User: The target is the hydrogenase maturation factor HypA from Enterobacteriaceae, and the binder is an antibody Fv.

Target: MHELSLAFSVVELLEEQSKSQTFKRVTDVWIDIGALACIEPQALESGLRSASQGTLAQGARFHLRTQPASAWCFECQQPFSTPHHRGDCPRCGSHQIQVAKGDEMRLKEIAVE

Starting design: VH: QVQLVQSGAEVKKPGSSVKVSCKASGGKIRGQILSWVRQAPGQGLEWMGWILPVTGEMNYAQKFQGRVIITADESSNTAYMELNSLKSEDTAVYYCAKDENGRVGGRISIPLFVIDIWGQGTMVTVSS VL: DIVLTQTPLSLPVSLGDQASISCRSSQSVVDSYGGSSLHWYLQKPGQSPKLLIYKVSNRYSGVPDRFSGSGSGTDFTLKISRVEAEDLGVYFCSQGSSDDPGTFGAGTKLELK

Computed backbone of the complex, before any changes:
């Protein structure tokens, strides 16, 4: 499942952070979910609880927040808001665009002990 | 401790592309924010972009949108930066760098662009 | 992008002097959690930059206590209480948040009179 695979990736990142930082337990995790990321928040939260069992993140509070999406137009050299991974720049009609933000999940901050 | 070793210097013609490698040792890149920063001769530092291999998350500075491609290969423990459509003003030393934790007390922010380990740099010269 | 303006661009000193370098940002560098993402590096000729101070005032491991950082909002200062020969070089401030790639100031060259 997509959300469960992402959840395991988050726990793996937390474990990597614990190796480089002196902490033993994660109490809170803040995650931004891009509006275009195609991630169901409830499924991700369930996956995170499942993936964190028996780990340093067991029992952690997961704080999920949706973030707006934007794309970059290479012709205009400016960002614009977008509901889609693809489409035309609303300013100039160009197909030469790239989603810049809001198409991914991002771990933002953690609280540790 | 992670160490970063970059590929050797390159001389390129305008309009061509360059791909710089950055091999890590002493640790895996999977859980690390890897950044690319350049410095033109006698000038300051420019942040180009970063990648977090474990999630696939990446971001590019606006100046380099459409010309830069940053990738990572976890099996070889190596990151890459490719810069296309080279111009003479792209002549610079290119650094790969490991973003460190941004820990303050019991809080850790990811990423914070707090670079603690730098590669040795790769000189790329773009001339006719 | 957030512009970081360093002053002075060149700072001639005698060994043993106190030195002070300013970094001013065009916008607040306060992250989502109230911290300021403002950092300081030293680059000696022919070398890669080295981290000195992170998040305004936190000395990185191995950095002597003669280095201190302070500031808030948009105005930040690096101080060296007693300049030693190994402190000569170019000092950069930098900023970054998890939302955008970081930026660097233009640098301040600390050099002998």
């Amino acid at each position: 499942m997509h959300e469960l695979s992402l959840a395991f990736s988050v726990v793996e990142l937390l474990e990597e952070q614990s190796k480089s930082q002196t902490f033993k337990r994660v109490t809170d995790v803040w995650i931004d979910i891009g509006a275009l990321a195609c991630i169901e928040p409830q499924a991700l939260e369930s996956g995170l609880r499942s993936a964190s069992q028996g780990t340093l993140a067991q029992g952690a509070r997961f704080h999920l927040r949706t973030q707006p999406a934007s794309a970059w137009c290479f012709e205009c050299q400016q960002p614009f808001s977008t509901p889609h991974h693809r489409g035309d720049c609303p300013r100039c009609g160009s197909h030469q665009i790239q989603v810049a933000k809001g198409d991914e999940m991002r771990l933002k901050e953690i609280a540790v002990e | 401790q992670v160490q970063l070793v970059q590929s050797g210097a390159e001389v390129k013609k305008p309009g061509s592309s360059v791909k710089v490698s950055c091999k890590a040792s002493g640790g895996k890149i999977r859980g690390q924010i890897l950044s690319w920063v350049r410095q033109a001769p006698g000038q300051g530092l420019e942040w180009m972009g970063w990648i977090l291999p474990v999630t696939g998350e990446m971001n590019y500075a606006q100046k380099f949108q459409g010309r830069v491609i940053i990738t990572a290969d976890e099996s070889s423990n190596t990151a890459y930066m490719e810069l296309n459509s080279l111009k003479s003003e792209d002549t610079a030393v290119y650094y790969c760098a490991k973003d460190e934790n941004g820990r303050v007390g019991g809080r850790i922010s990811i990423p914070l662009f707090v670079i603690d380990i730098w590669g040795q740099g790769t000189m790329v010269t773009v001339s006719s | 992008d957030i512009v970081l303006t360093q002053t002075p661009l060149s700072l001639p000193v005698s060994l043993g002097d106190q030195a002070s370098i300013s970094c001013r940002s065009s916008q607040s560098v306060v992250d989502s959690y109230g911290g300021s993402s403002l950092h300081w590096y030293l680059q000696k000729p022919g070398q890669s930059p080295k981290l000195l101070i992170y998040k305004v005032s936190n000395r990185y491991s191995g950095v002597p206590d003669r280095f201190s950082g302070s500031g808030s909002g948009t105005d930040f200062t690096l101080k060296i209480s007693r300049v030693e020969a190994e402190d000569l070089g170019v000092y950069f401030c930098s900023q970054g948040s998890s939302d955008d790639p970081g930026t660097f100031g233009a640098g301040t060259k600390l050099e002998l009179k």

How does this design sit on the target?

Model: All structures and binding outcomes here are computed, not measured. Numbering runs sequentially along each chain.

Heavy-chain CDR-H3 pairs backbone to backbone with the target strand running from Lys108 to Val112. CDR-H1 and CDR-H2 meet a target helix at Glu12 and Leu13, and CDR-H2 also reaches target Arg106. The light chain contacts target Trp30, Lys101, Lys108 and Glu109. This design is the first template, the best so far against which a mutant is compared.

User: Heavy-chain Glu57 forms a salt bridge with target Arg106, close to Glu104. Heavy-chain Ile108 lies against target Gln21, Phe23, Ile110 and Val112. How would you characterise the impact of E57R/I108T on the bound state?

Model: It is predicted to be greatly destabilised, so the template stays. The mutant cannot be placed reliably, leaving no contacts to read. Arginine may repel target Arg106, and threonine may fill the hydrophobic patch poorly, but their effects cannot be separated.

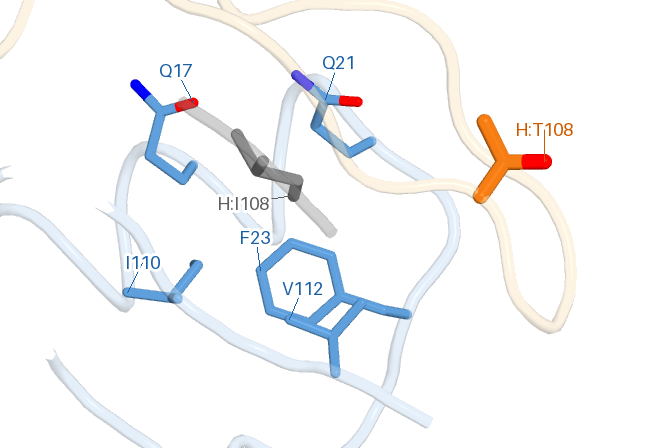
Heavy-chain I108T laid onto the starting pose near target Gln21, Phe23, Ile110 and Val112, with the old side chain gray, the new one orange and target residues blue. Each close-up shows one of several predicted models, with close polar atoms joined by dashes; the description keeps to bonds found in a majority of the models.

User: Heavy-chain Val54 touches target Glu12 and Leu13, and heavy-chain Gly106 shares a backbone hydrogen bond with target Val112. Does V54I/G106N tighten or loosen the modelled complex?

Model: It tightens the modelled complex, and this mutant becomes the template. Ile54 keeps the same helix partners, while Asn106 retains the backbone bond and adds contact with target Val112. Either larger side chain could be improving the fit.

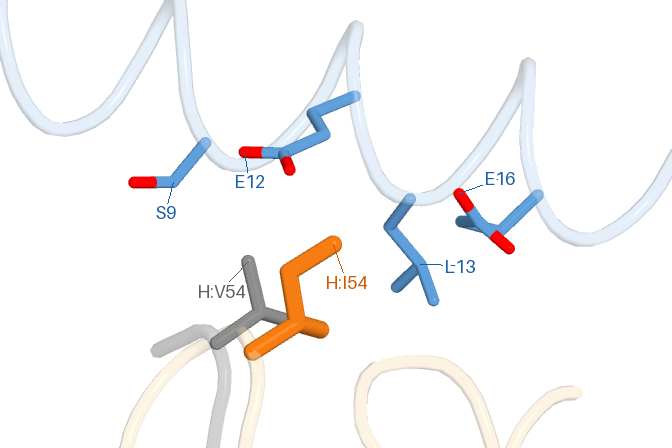
Heavy-chain V54I beside target Ser9, Glu12, Leu13 and Glu16.

User: Heavy-chain Gly31 only grazes target Leu13 and Gln17, and heavy-chain Arg103 hydrogen-bonds to the backbone of target Thr22. Your verdict on G31Y/R103K: tighter, looser or the same?

Model: Tighter, by prediction, and both substitutions enter the template. Tyr31 lies across target Glu12, Leu13 and Glu16 and hydrogen-bonds to Glu12. Lys103 trades the Thr22 bond for contact with target Val112. A ring covering helix surface that glycine leaves open is a plausible gain, though this pair does not isolate it.

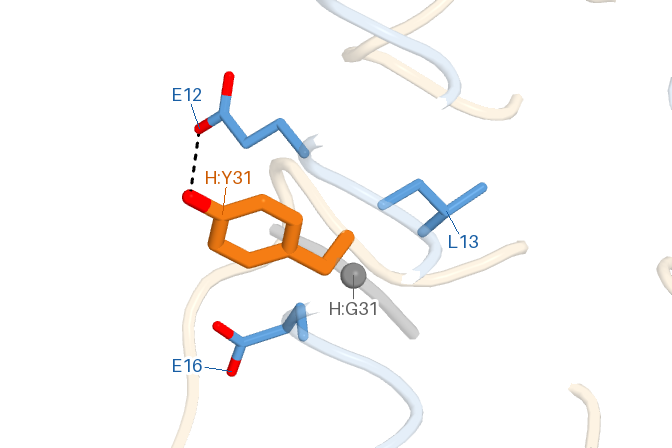
Heavy-chain G31Y with target Glu12, Leu13 and Glu16.

User: What happens if heavy-chain Tyr31, with that hydrogen bond and those helix contacts, undergoes Y31N alone?

Model: Predicted binding gets weaker, so tyrosine stays. Asn31 touches only target Glu16. This single substitution shows that the tyrosine matters, probably because it reaches both Leu13 and Glu12.

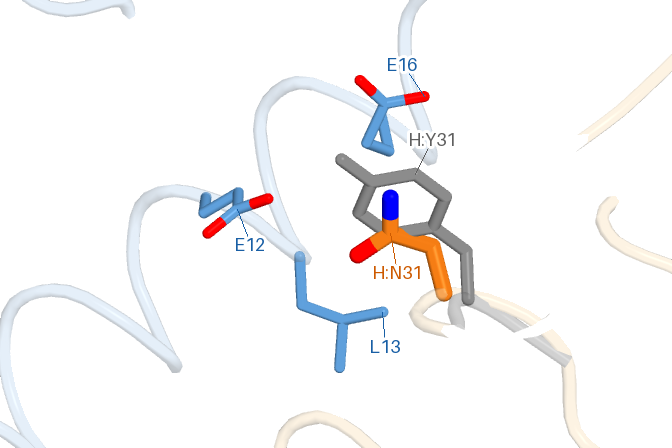
Heavy-chain Y31N with target Glu12, Leu13 and Glu16.

User: Heavy-chain Arg107 rests against target Trp30 and Ala111 and forms a salt bridge with Glu109. Changing it along with the helix-facing Tyr31, as Y31F/R107Y, would impair recognition. True?

Model: True, recognition is predicted to suffer, and the template stands. Phe31 keeps the helix contacts but lacks the hydroxyl that bonds to target Glu12. Tyr107 keeps the arginine's neighbours but loses the salt bridge. Either missing polar interaction could be responsible.

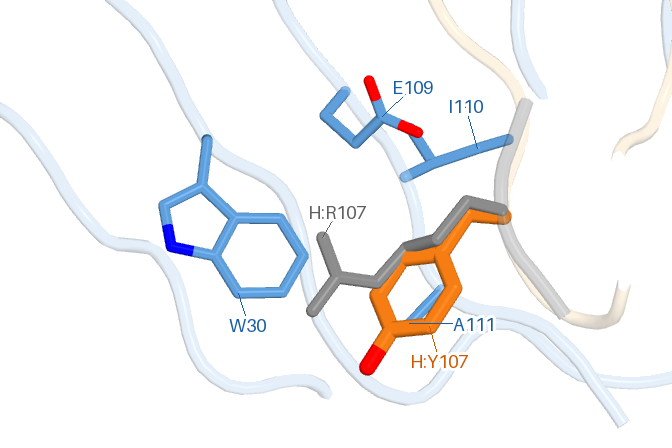
Heavy-chain R107Y among target Trp30, Glu109, Ile110 and Ala111.

User: Heavy-chain Asn101 hydrogen-bonds to target Gln17 and, through its backbone, to Gln21. Tyr31 still spans the helix. Rate heavy-chain Y31I/N101H as a modification.

Model: Most likely harmful to binding, the model says, so neither is kept. His101 preserves the asparagine's interactions, whereas Ile31 touches only target Glu16. That points to position 31, where a short branched side chain seems a poor replacement for the ring.

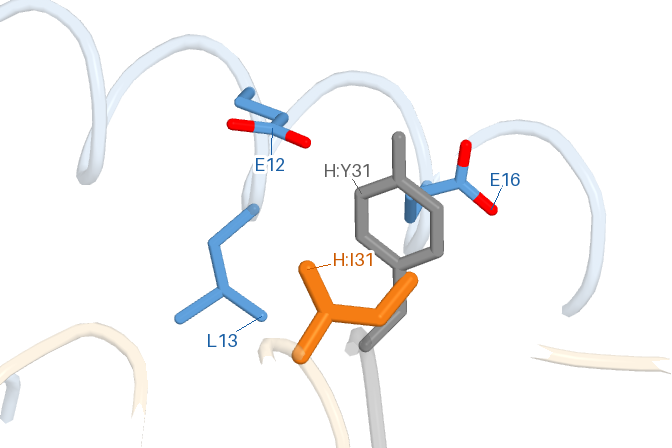
Heavy-chain Y31I with target Glu12, Leu13 and Glu16.

User: Heavy-chain Ser109 makes only glancing contact with target Lys108 and Glu109. How does S109L affect the bound state?

Model: Its predicted stability is essentially unaltered, as is the template. Leu109 leans on target Glu109, while light-chain Tyr33 loses contact with target Trp30 and Lys108. A hydrophobic side chain may have little to gain between charged neighbours.

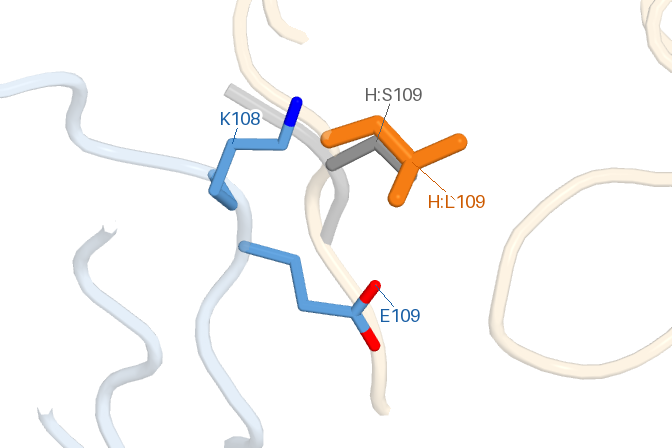
Heavy-chain S109L beside target Lys108 and Glu109.

User: Heavy-chain Ile110 touches target Leu107 and pairs its backbone with Lys108. In the model, does I110F tighten or loosen the complex?

Model: It tightens the computed complex and joins the template. Phe110 keeps the backbone bond and contacts target Leu13, Gln17, Leu107, Lys108 and Ile110. The ring appears to fill a largely hydrophobic groove between helix and strand, outweighing the loss of heavy-chain Asn101's contact with target Gln17.

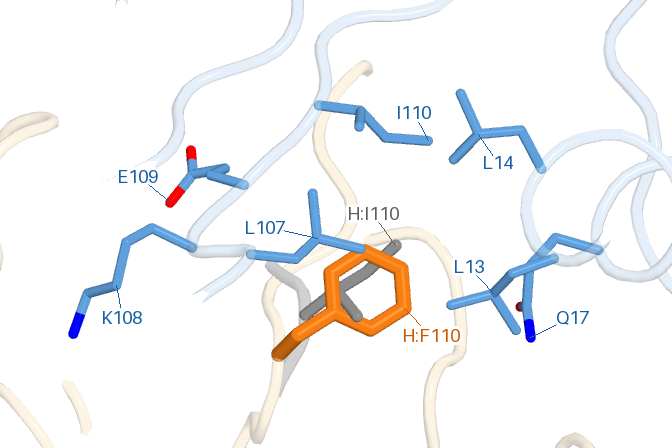
Heavy-chain I110F among target Leu13, Leu14, Gln17, Leu107 and Ile110.

User: Heavy-chain Ser109 now hydrogen-bonds to target Glu109, and light-chain Tyr33 touches target Trp30 and Glu109. Is heavy-chain S109F/light-chain Y33H tighter, looser or the same?

Model: About the same in the prediction, so nothing carries forward. Phe109 replaces the hydrogen bond with simple contact. His33 leaves target Trp30 but hydrogen-bonds to Glu109, so the gains and losses may cancel.

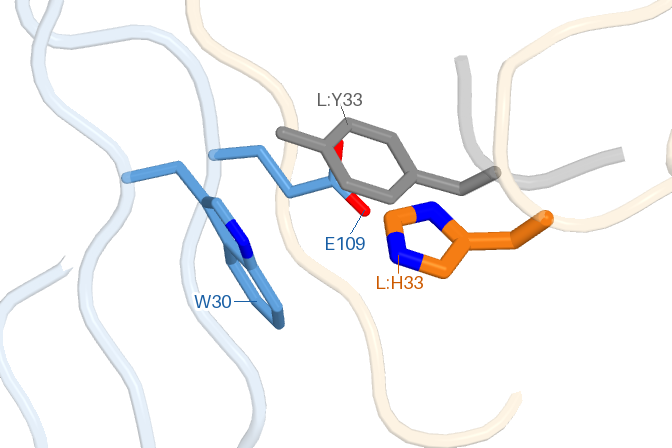
Light-chain Y33H beside target Trp30 and Glu109.

User: Heavy-chain Lys28 has no consistent target contact, and heavy-chain Thr55 just brushes target Leu6 and Val10. What happens if we go with K28S/T55L?

Model: Nothing really; predicted binding is roughly unchanged and the template is retained. Ser28 also makes no lasting contact. Leu55 reaches target Ser9, Val10, Leu13, Met105 and Leu107, an apparently good hydrophobic match, so the contacts do not explain the flat result.

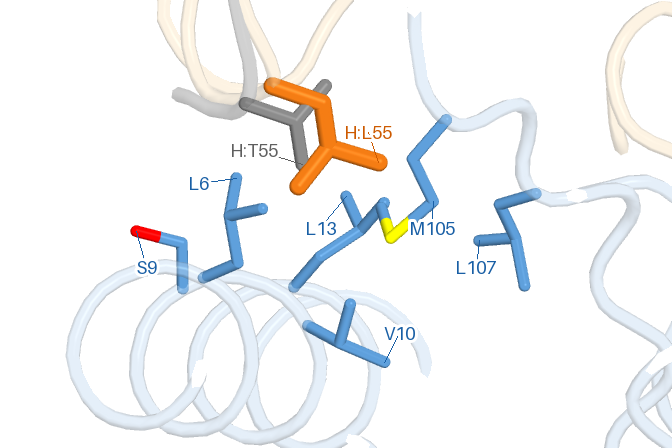
Heavy-chain T55L near target Ser9, Val10, Leu13, Met105 and Leu107.

User: Heavy-chain Asn101 is left with its backbone hydrogen bond to target Gln21. N101P would impair recognition. True?

Model: Not true; predicted recognition stays about steady, and the template keeps asparagine. Pro101 maintains a backbone bond to target Gln21 and touches Gln17. The asparagine side chain seems dispensable here.

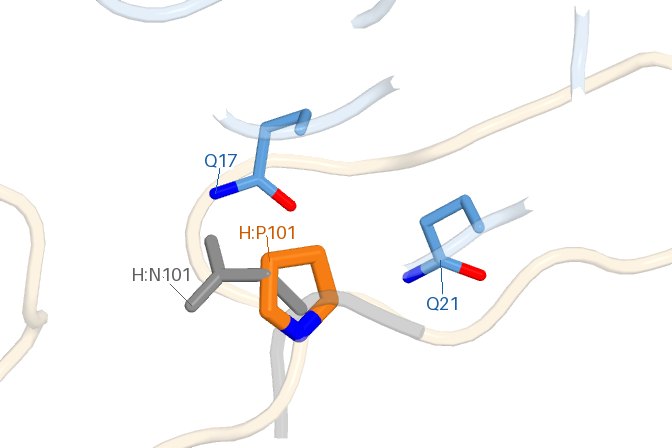
Heavy-chain N101P beside target Gln17 and Gln21.

User: Heavy-chain Thr55 skims target Leu6 and Val10, while heavy-chain Ser109 bonds to target Glu109. How do you rate T55L/S109F?

Model: Most likely neutral for modelled binding, and it is not adopted. Leu55 again settles into the hydrophobic patch, and Phe109 touches target Glu109 without a hydrogen bond. Each has now made little difference in two pairings, suggesting that both positions tolerate bulk without rewarding it.

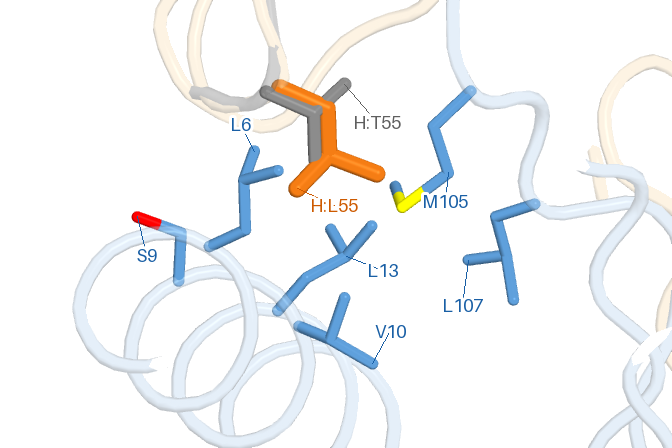
Heavy-chain T55L near target Leu6, Val10, Leu13, Met105 and Leu107.

User: Heavy-chain Trp50 lies against target Arg106, and heavy-chain Tyr31 covers target Glu12, Leu13 and Glu16. What does Y31R/W50Y do to the bound state?

Model: It is predicted to be destabilised, so the template stays. Arg31 forms salt bridges with target Glu12 and Glu16 but misses Leu13, which heavy-chain Ile54 also loses. Tyr50 hardly reaches target Arg106. The new charge pairs apparently do not repay the lost packing, though either substitution could be responsible.

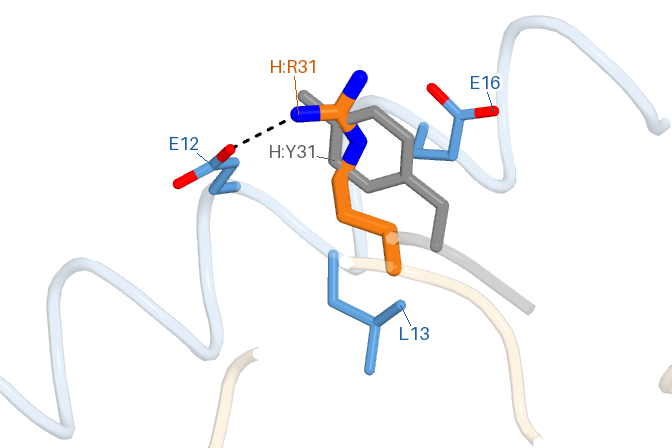
Heavy-chain Y31R with target Glu12, Leu13 and Glu16.

User: Heavy-chain Gly56 is at the edge of contact with target Glu104, and light-chain Asp100 has no stable partner in this template. Does heavy-chain G56V/light-chain D100Y tighten or loosen the complex?

Model: Neither; the modelled complex is about as stable, and the template is unchanged. Val56 remains marginal and Tyr100 finds no regular partner, probably because both are too peripheral.

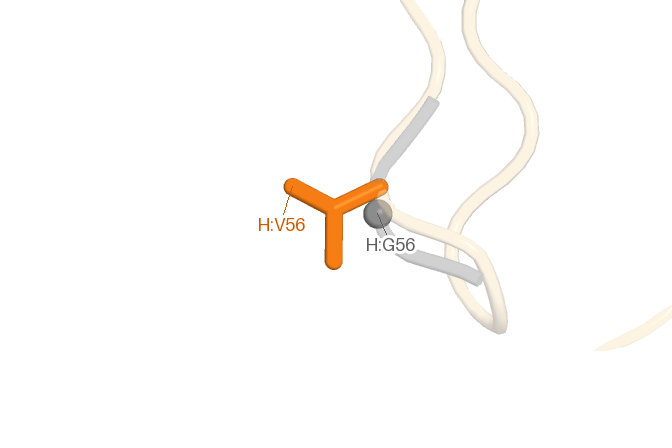
Heavy-chain G56V, with no target residue close enough to be drawn.

User: Heavy-chain Asn106 pairs its backbone with target Val112. Heavy-chain Ile108 does so with target Ile110, while its side chain touches that residue and Phe23. Your verdict on N106V/I108S?

Model: Looser, according to the prediction, so neither is kept. Both backbone bonds survive, but Ser108 loses the hydrophobic contacts, and heavy-chain Lys103 loses target Gln21 and Val112. Shrinking Ile108 is the likelier cause, consistent with the I108T mutant, though neither mutant changes it alone.

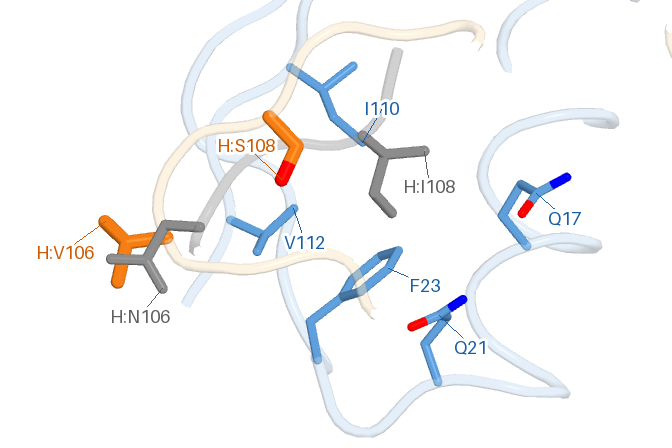
Heavy-chain N106V/I108S near target Gln17, Gln21, Phe23, Ile110 and Val112.

User: Which design is best overall?

Model: The template carrying heavy-chain G31Y/V54I/R103K/N106 in place of glycine/I110F, or by stages V54I/G106N, then G31Y/R103K, then I110F. It is predicted to bind far better than the start, with a confidently modelled interface.

Final design: VH: QVQLVQSGAEVKKPGSSVKVSCKASGGKIRYQILSWVRQAPGQGLEWMGWILPITGEMNYAQKFQGRVIITADESSNTAYMELNSLKSEDTAVYYCAKDENGKVGNRISFPLFVIDIWGQGTMVTVSS VL: DIVLTQTPLSLPVSLGDQASISCRSSQSVVDSYGGSSLHWYLQKPGQSPKLLIYKVSNRYSGVPDRFSGSGSGTDFTLKISRVEAEDLGVYFCSQGSSDDPGTFGAGTKLELK

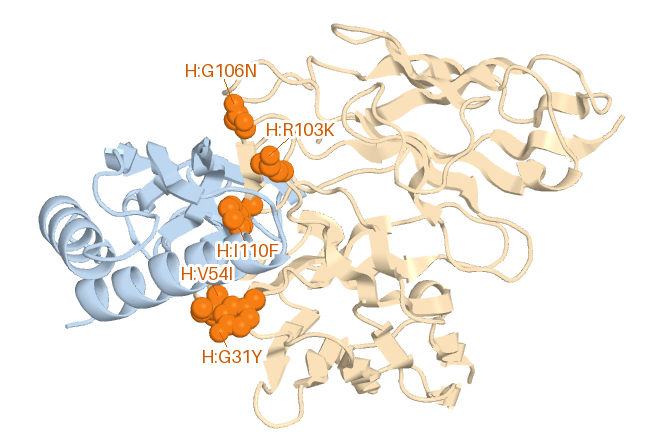
The final complex, with the target pale blue, the binder pale orange and side chains that differ from the start as orange spheres.

User: What does this target want from a binder?

Model: The predictions favor a CDR-H3 that pairs with the target strand through heavy-chain positions 106, 108 and 110 and adds hydrophobic side chains to that pairing. Phenylalanine at 110 bridges strand and helix, and isoleucine at 108 seems to suit target Phe23 and Ile110. On the helix, they favor tyrosine at heavy-chain 31, covering target Leu13 while hydrogen-bonding to Glu12, with Ile54 alongside.

With less certainty, since these only change in pairs, they favor keeping heavy-chain Arg107 against target Glu109, and heavy-chain Trp50 and Glu57 beside target Arg106. They argue against replacing heavy-chain Tyr31, putting a small polar residue at 108 or reversing the charge at 57. Extra bulk at heavy-chain 55, 56 or 109, or light-chain 100, brings no clear predicted gain.